The starting design is a 75-residue minibinder that lays its first strand along a strand of the target and rests its helix on the neighboring sheet. The target is YigI, a medium/long-chain acyl-CoA thioesterase from Actinomycetota, possibly represented here by just one domain.

Target: MPGQAIDDLTAWLGLTWESAERVRLTIRPELINPAGLLAGPVAYAMVDYSMGSALWQQRSKGERIATIGISINYVQTARGGDVICESVVDRRNDRVAVLRSEVHHEDGRLLATAVGSFAIFPRERLRGFERGPAFPNA

Starting design: RRRRRFYHIWFDDDDKIEPFYLFYFRDDGKAFYIFGSSKGDPFQIFPDDEVSEDMKEFVEYMEEAAEEAEEFEAQ

In silico complex, binder last:
Amino acid sequence: MPGQAIDDLTAWLGLTWESAERVRLTIRPELINPAGLLAGPVAYAMVDYSMGSALWQQRSKGERIATIGISINYVQTARGGDVICESVVDRRNDRVAVLRSEVHHEDGRLLATAVGSFAIFPRERLRGFERGPAFPNA
Amino acid sequence: RRRRRFYHIWFDDDDKIEPFYLFYFRDDGKAFYIFGSSKGDPFQIFPDDEVSEDMKEFVEYMEEAAEEAEEFEAQ
């Protein structure tokens, strides 16, 4: 799981996985809102992706997951440097999971906290999406 | 029972993670389904009468999961 981005969005964000539960990025000018601060949606993306990978690591073969919802609280701002998000699976059963995350600046400041819910389902439930992964050519 | 839902779906096709998005609108007797991938695949829009029963069953499963998750979080 450690390493590179898994899609175009995470590649553009500069997101790297240090483990399934832990992602990092470096703040760049493109990630800054008009007030000169890290845009809130960047922290949200870090949360969503790290919650997803944390849960994905626990899956059985043939299971798939989907974000249902995430509640994020923005605590402090950041202007530069590295940002780290750590996520853990708090509880799960065969159908749903609850996760918690914290987003920290590399200097130790807490930037955001979050709680999220994910659905867990067998891949066969995606068959109505043109065979398997639900993409037109997949 | 008809709300606008957005699902960030994770799946594995031959050991690759390929996240994608499902977003749908439901408004009294009409629903639209929008599918796309964060890997740059084109988004596709399906009106309710062009959506398969399997797809409708998936959305129903996800709605039930969302209700269950609310109970789970309330613990």

The binder's His8 and Trp10 pair through their backbones with the target's Thr67 and Ile65, while its helix presents Phe58, Tyr61, Met62 and Phe72 to nonpolar side chains and arginines. Every structure and binding effect here is computed by a model, not measured. Mutations are always in the binder, and each design is compared with the parent, the best design so far.

What does I17V do in the binder's second strand?

Prediction: Affinity is essentially unchanged in the model, and the parent stays. Ile17 lies against the target's Met1, whereas the shorter valine only grazes the target's Ile6. The Met1 contact appears dispensable.

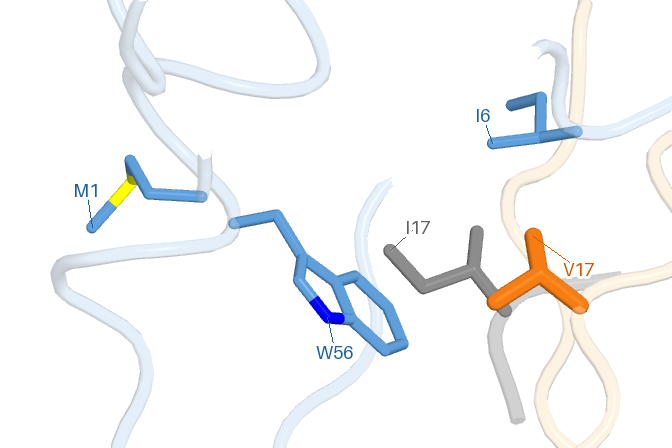
I17V near the target's Met1, Ile6 and Trp56, with the old side chain gray, the new one orange and target residues blue. Dashes in these pictures mark polar contacts in a single prediction; the text goes by what most predictions agree on, which may be fewer bonds.

How do Y61R and A66T fare together in the helix?

Prediction: The design underperforms in silico and is dropped. In the parent, Tyr61 rests against the target's Arg95, Phe121 and Arg125 and hydrogen-bonds to its Ile120 backbone, while Ala66 just brushes its Ile68. The mutant cannot be placed reliably. An arginine among arginines may be repelled, but threonine could also crowd the interface.

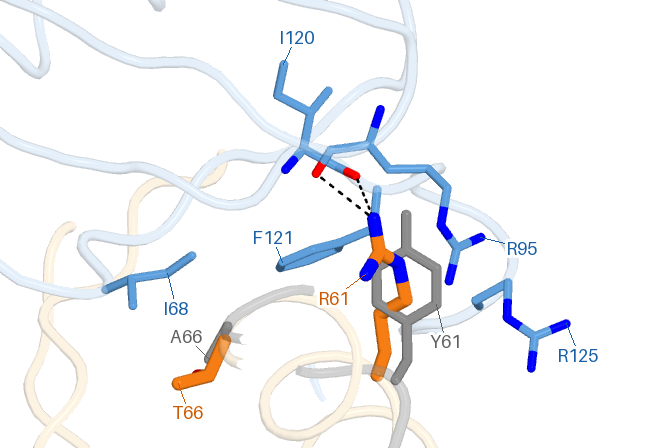
Y61R and A66T with the target's Ile68, Arg95, Ile120, Phe121 and Arg125.

What about E57N, earlier in the helix?

Prediction: The calculation is indifferent, and the parent stays. Neither side chain keeps a consistent contact with the target, which probably explains why removing the charge matters little.

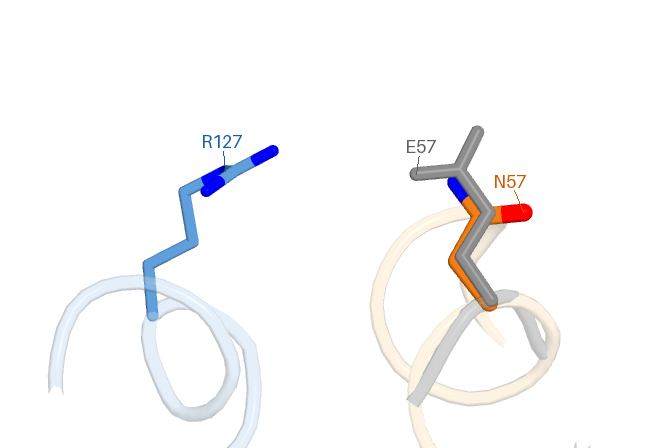
E57N and the target's Arg127.

What happens with M62D and F72Y, both in the helix?

Prediction: The design is far inferior by the score and is discarded. Met62 normally covers the target's Ala119 and Phe121, and Phe72 lies across its Arg91, Arg92, Val96 and Val98. No dependable pose emerges for the mutant. Burying aspartate against a nonpolar patch is a plausible cost, though the mutations come together.

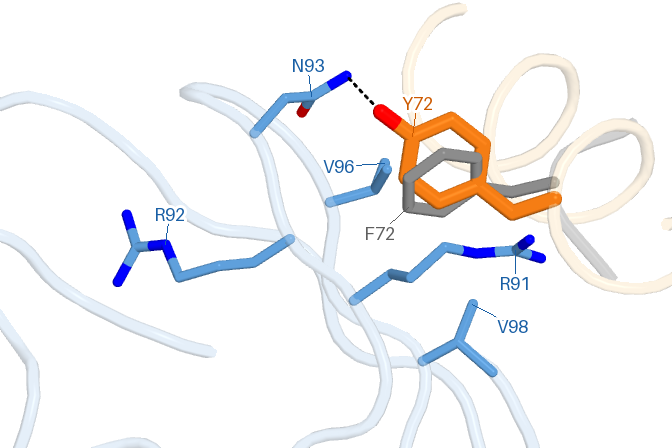
F72Y with the target's Arg91, Arg92, Asn93, Val96 and Val98.

How does A65K fare in the middle of the helix?

Prediction: It scores level with the parent and is not kept. Ala65 only skims the target. Lysine settles against the target's Ala119 but brings a positive charge near its Arg95, and the binder's Tyr61 loses its hydrogen bond. Gains and costs may cancel.

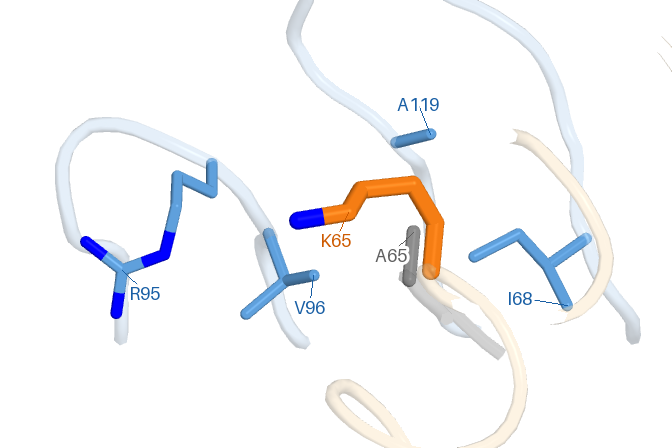
A65K among the target's Ile68, Arg95, Val96 and Ala119.

What do F72Y and Q75K do at the binder's C-terminal end?

Prediction: The design is predicted to bind about equally well, so the parent stays. Tyrosine reproduces the contacts of Phe72, including the backbone hydrogen bond to the target's Arg91. Lys75 gives up only glutamine's faint touch on that arginine. Since Tyr72 is tolerated here, M62D is the likelier cause of the earlier loss.

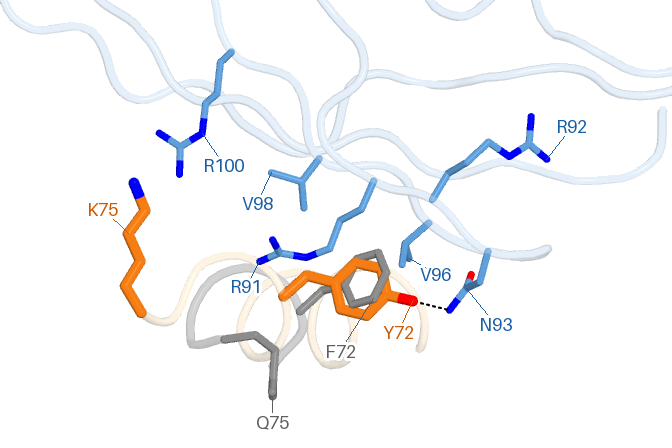
F72Y and Q75K with the target's Arg91, Arg92, Val96, Val98 and Arg100.

What follows from Q44N in the fourth strand and E68M in the helix?

Prediction: Predicted affinity holds steady, and neither is kept. Asn44 grazes the target's Ala134, where glutamine had no regular partner. Met68 leans on the target's Arg95, giving up glutamate's salt bridge to it, hydrogen bond to Asn93 and contact with Val96. Those polar links seem replaceable.

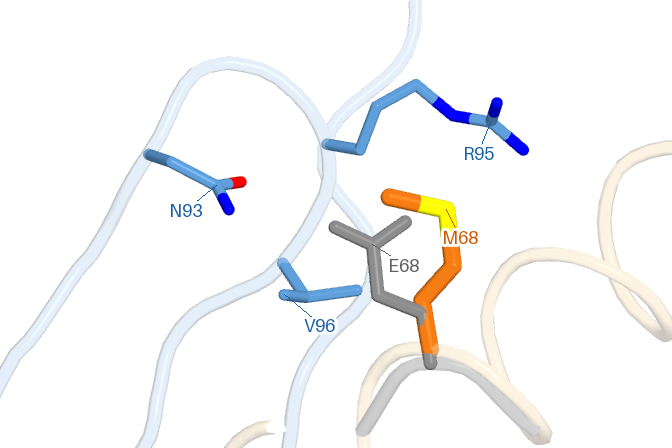
E68M with the target's Asn93, Arg95 and Val96.

How does the model treat H8Q in the first strand, with Q75M at the tail?

Prediction: The result is a tie, and the parent stays. Gln8 loses histidine's hydrogen bond to the target's Asp48 and contact with its Tyr49, but still pairs with its Thr67 backbone. Met75, like glutamine, hardly reaches the target's Arg91. The backbone pairing may be what counts most in this parent.

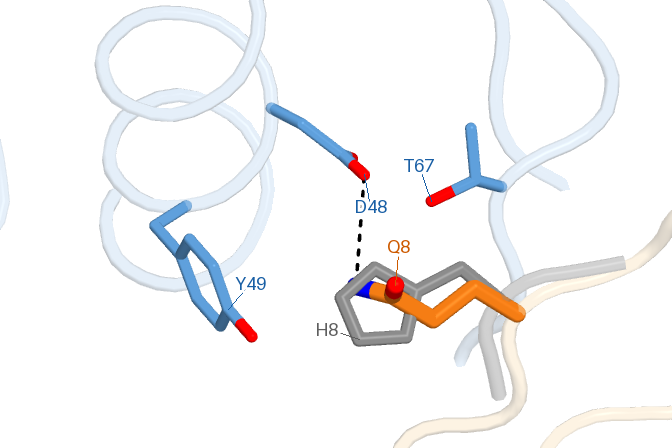
H8Q with the target's Asp48, Tyr49 and Thr67.

What do I45F in the fourth strand and A65L in the helix bring?

Prediction: The design outperforms the parent in silico and replaces it. Position 45 makes no lasting target contact either way. Leu65 nestles against the target's Arg95 and Ala119, although the binder's Tyr61 and Glu68 lose hydrogen bonds. Leucine may fill the gap without lysine's charge penalty, but an indirect effect of Phe45 cannot be excluded.

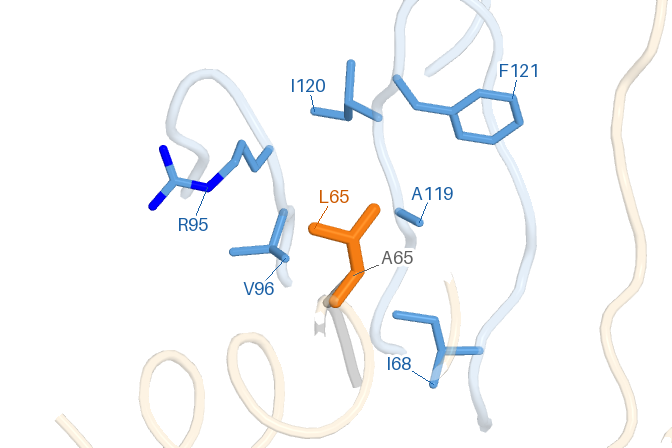
A65L among the target's Ile68, Arg95, Val96, Ala119, Ile120 and Phe121.

How do P19K in the second strand and M55F in the helix fare?

Prediction: Predicted affinity increases greatly, and both are carried forward. Pro19 touches the target's Ile6, whereas lysine forms a salt bridge with its Asp48 and lies along its Tyr49. Phe55 keeps methionine's contact with the target's Phe129 and adds Pro133, a natural partner for an aromatic ring. Either mutation, or both, could be responsible.

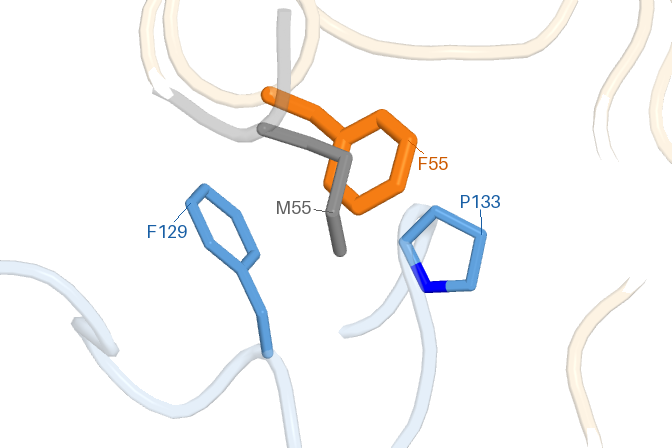
M55F with the target's Phe129 and Pro133.

What does F55Y do at that same helix position?

Prediction: It is strongly disfavored by the calculation, so Phe55 stays. Tyrosine still meets the target's Phe129 and Pro133, so the local contacts do not explain the drop. The hydroxyl may sit poorly in nonpolar surroundings, and the binder's Trp10 also loses its contacts with the target's Asp48, Ala66 and Thr67.

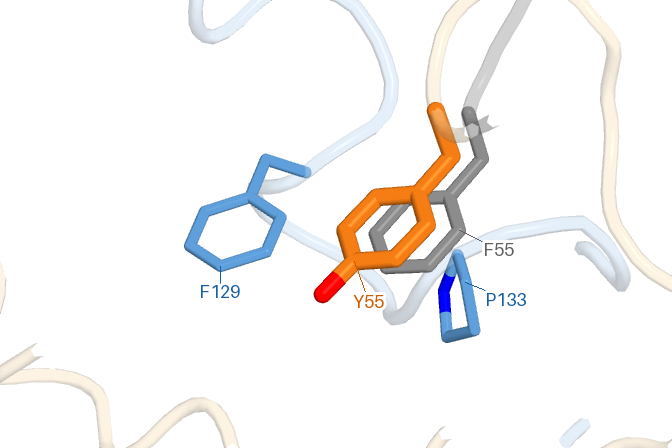
F55Y with the target's Phe129 and Pro133.

And F20L, in the second strand?

Prediction: It performs on a par with the parent and is not kept. Phe20 touches the target's Leu126, Phe129 and Glu130, and leucine retains only Glu130. Trp10 sheds the same contacts as with F55Y, so that shift alone probably does not account for tyrosine's penalty.

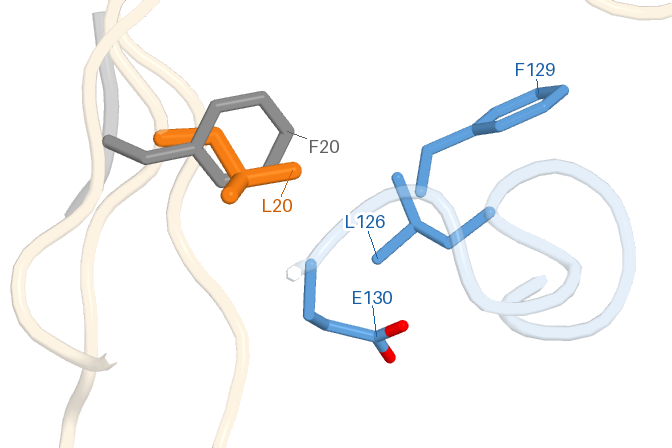
F20L with the target's Leu126, Phe129 and Glu130.

What happens with H8K in the first strand?

Prediction: The design is predicted to bind much worse and is set aside. Lysine trades histidine's hydrogen bond to the target's Asp48 for a salt bridge and no longer rests on its Thr67, though the backbone pairing survives. Neutral glutamine was tolerated in an earlier parent, so the problem may be a long, charged side chain beside the binder's Lys19, which already engages Asp48.

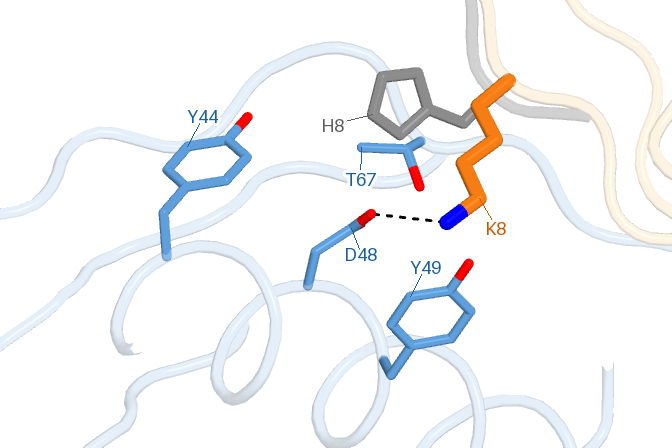
H8K with the target's Tyr44, Asp48, Tyr49 and Thr67.

How does K19F fare in the second strand?

Prediction: It is superior by the score and becomes the parent. The salt bridge to the target's Asp48 disappears, but the ring spreads over its Ile6, Asp7 and Tyr49. Broad surface coverage seems to be worth more here than an ion pair.

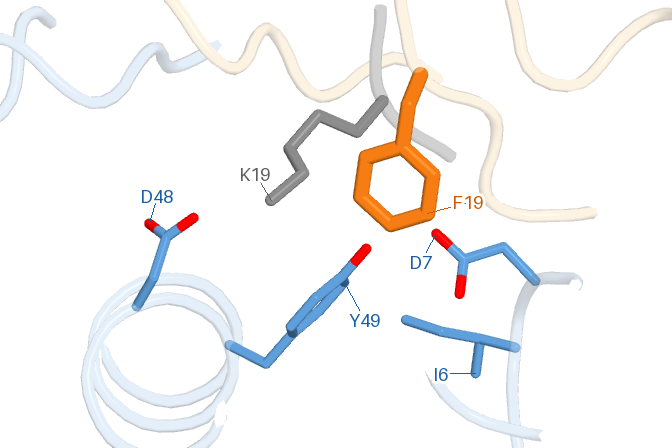
K19F with the target's Ile6, Asp7, Asp48 and Tyr49.

What does W10I do in the first strand?

Prediction: Predicted affinity decreases sharply, and Trp10 stays. Isoleucine keeps the backbone pairing with the target's Ile65 and still touches Gly52 and Trp56, but loses the target's Met1, Ile6, Tyr49 and Ser53. It is probably too small to fill the pocket that the indole occupies.

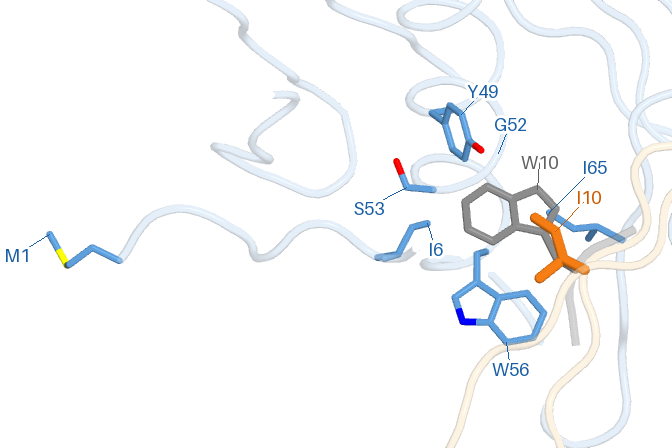
W10I among the target's Met1, Ile6, Tyr49, Gly52, Ser53, Trp56 and Ile65.

What about W10D in that strand, with F72L in the helix?

Prediction: The design underperforms badly in silico and is dropped. Of tryptophan's target partners, Asp10 keeps only Trp56, and even the pairing with Ile65 is gone. Leu72 preserves phenylalanine's contacts. Together with W10I, this points to the emptied pocket, although F72L is not tested alone.

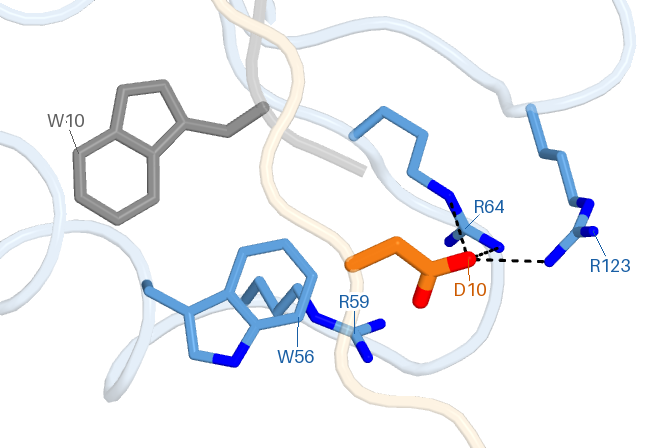
W10D with the target's Trp56, Arg59, Arg64 and Arg123, the old binder overlaid on the new pose.

How does Y7R fare in the first strand?

Prediction: It is favored by the calculation and is kept. Tyr7 leans on the target's Ile68, whereas arginine hydrogen-bonds to the backbone of Thr67 and Ile68. The binder's Phe6 and His8 also gain backbone hydrogen bonds to Thr67, suggesting a more firmly fastened strand edge.

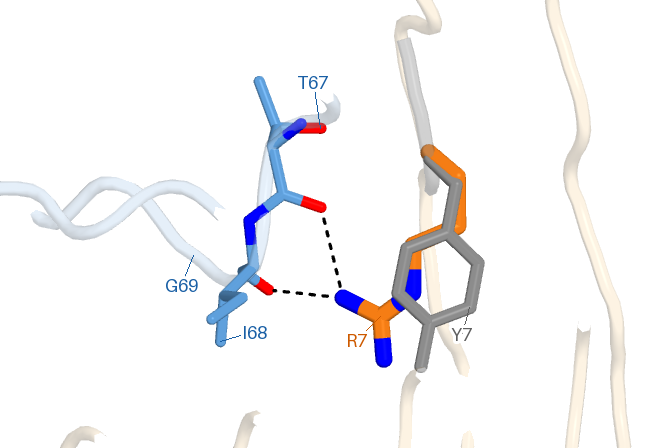
Y7R with the target's Thr67, Ile68 and Gly69.

The best design overall carries Y7R, P19F (by way of lysine), I45F, M55F and A65L. It is predicted to bind far better than the starting design, with a confidently modelled interface.

Final design: RRRRRFRHIWFDDDDKIEFFYLFYFRDDGKAFYIFGSSKGDPFQFFPDDEVSEDFKEFVEYMEELAEEAEEFEAQ

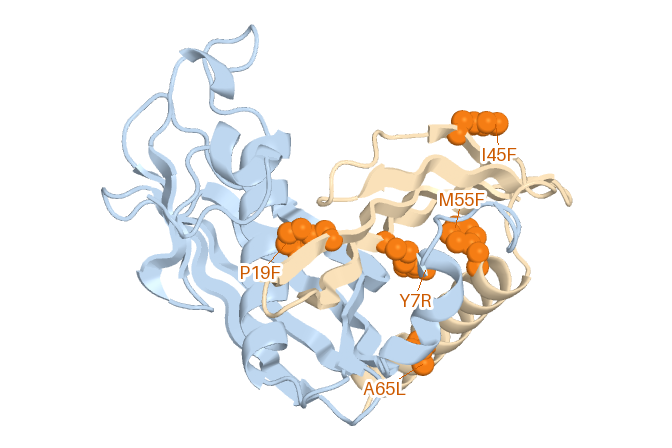
The final complex, with the target pale blue, the binder pale orange and side chains that differ from the start as orange spheres.

For this target, the predictions favor a binder strand paired with the target's Ile65 and Thr67. On that strand, arginine at position 7 bonds to the target backbone, histidine suits position 8, and tryptophan at 10 fills the pocket between the target's Tyr49 and Trp56. Next door, phenylalanine at 19 covers the target's Ile6 and Tyr49.

Along the binder's helix, the predictions favor a largely nonpolar face: Phe55 against the target's Phe129 and Pro133, Met62 over its Ala119 and Phe121, and probably Leu65 beside its Arg95 and Ala119. Phe58 and Phe72 extend that face, though Phe58 is never varied and position 72 accepts tyrosine. Binder positions 17, 20, 44, 57, 68 and 75 tolerate the changes tried.

The calculations argue against shrinking Trp10, putting lysine at 8 or adding a hydroxyl at 55. Aspartate at 62 and arginine at 61 are also suspect, though each appears only alongside another mutation.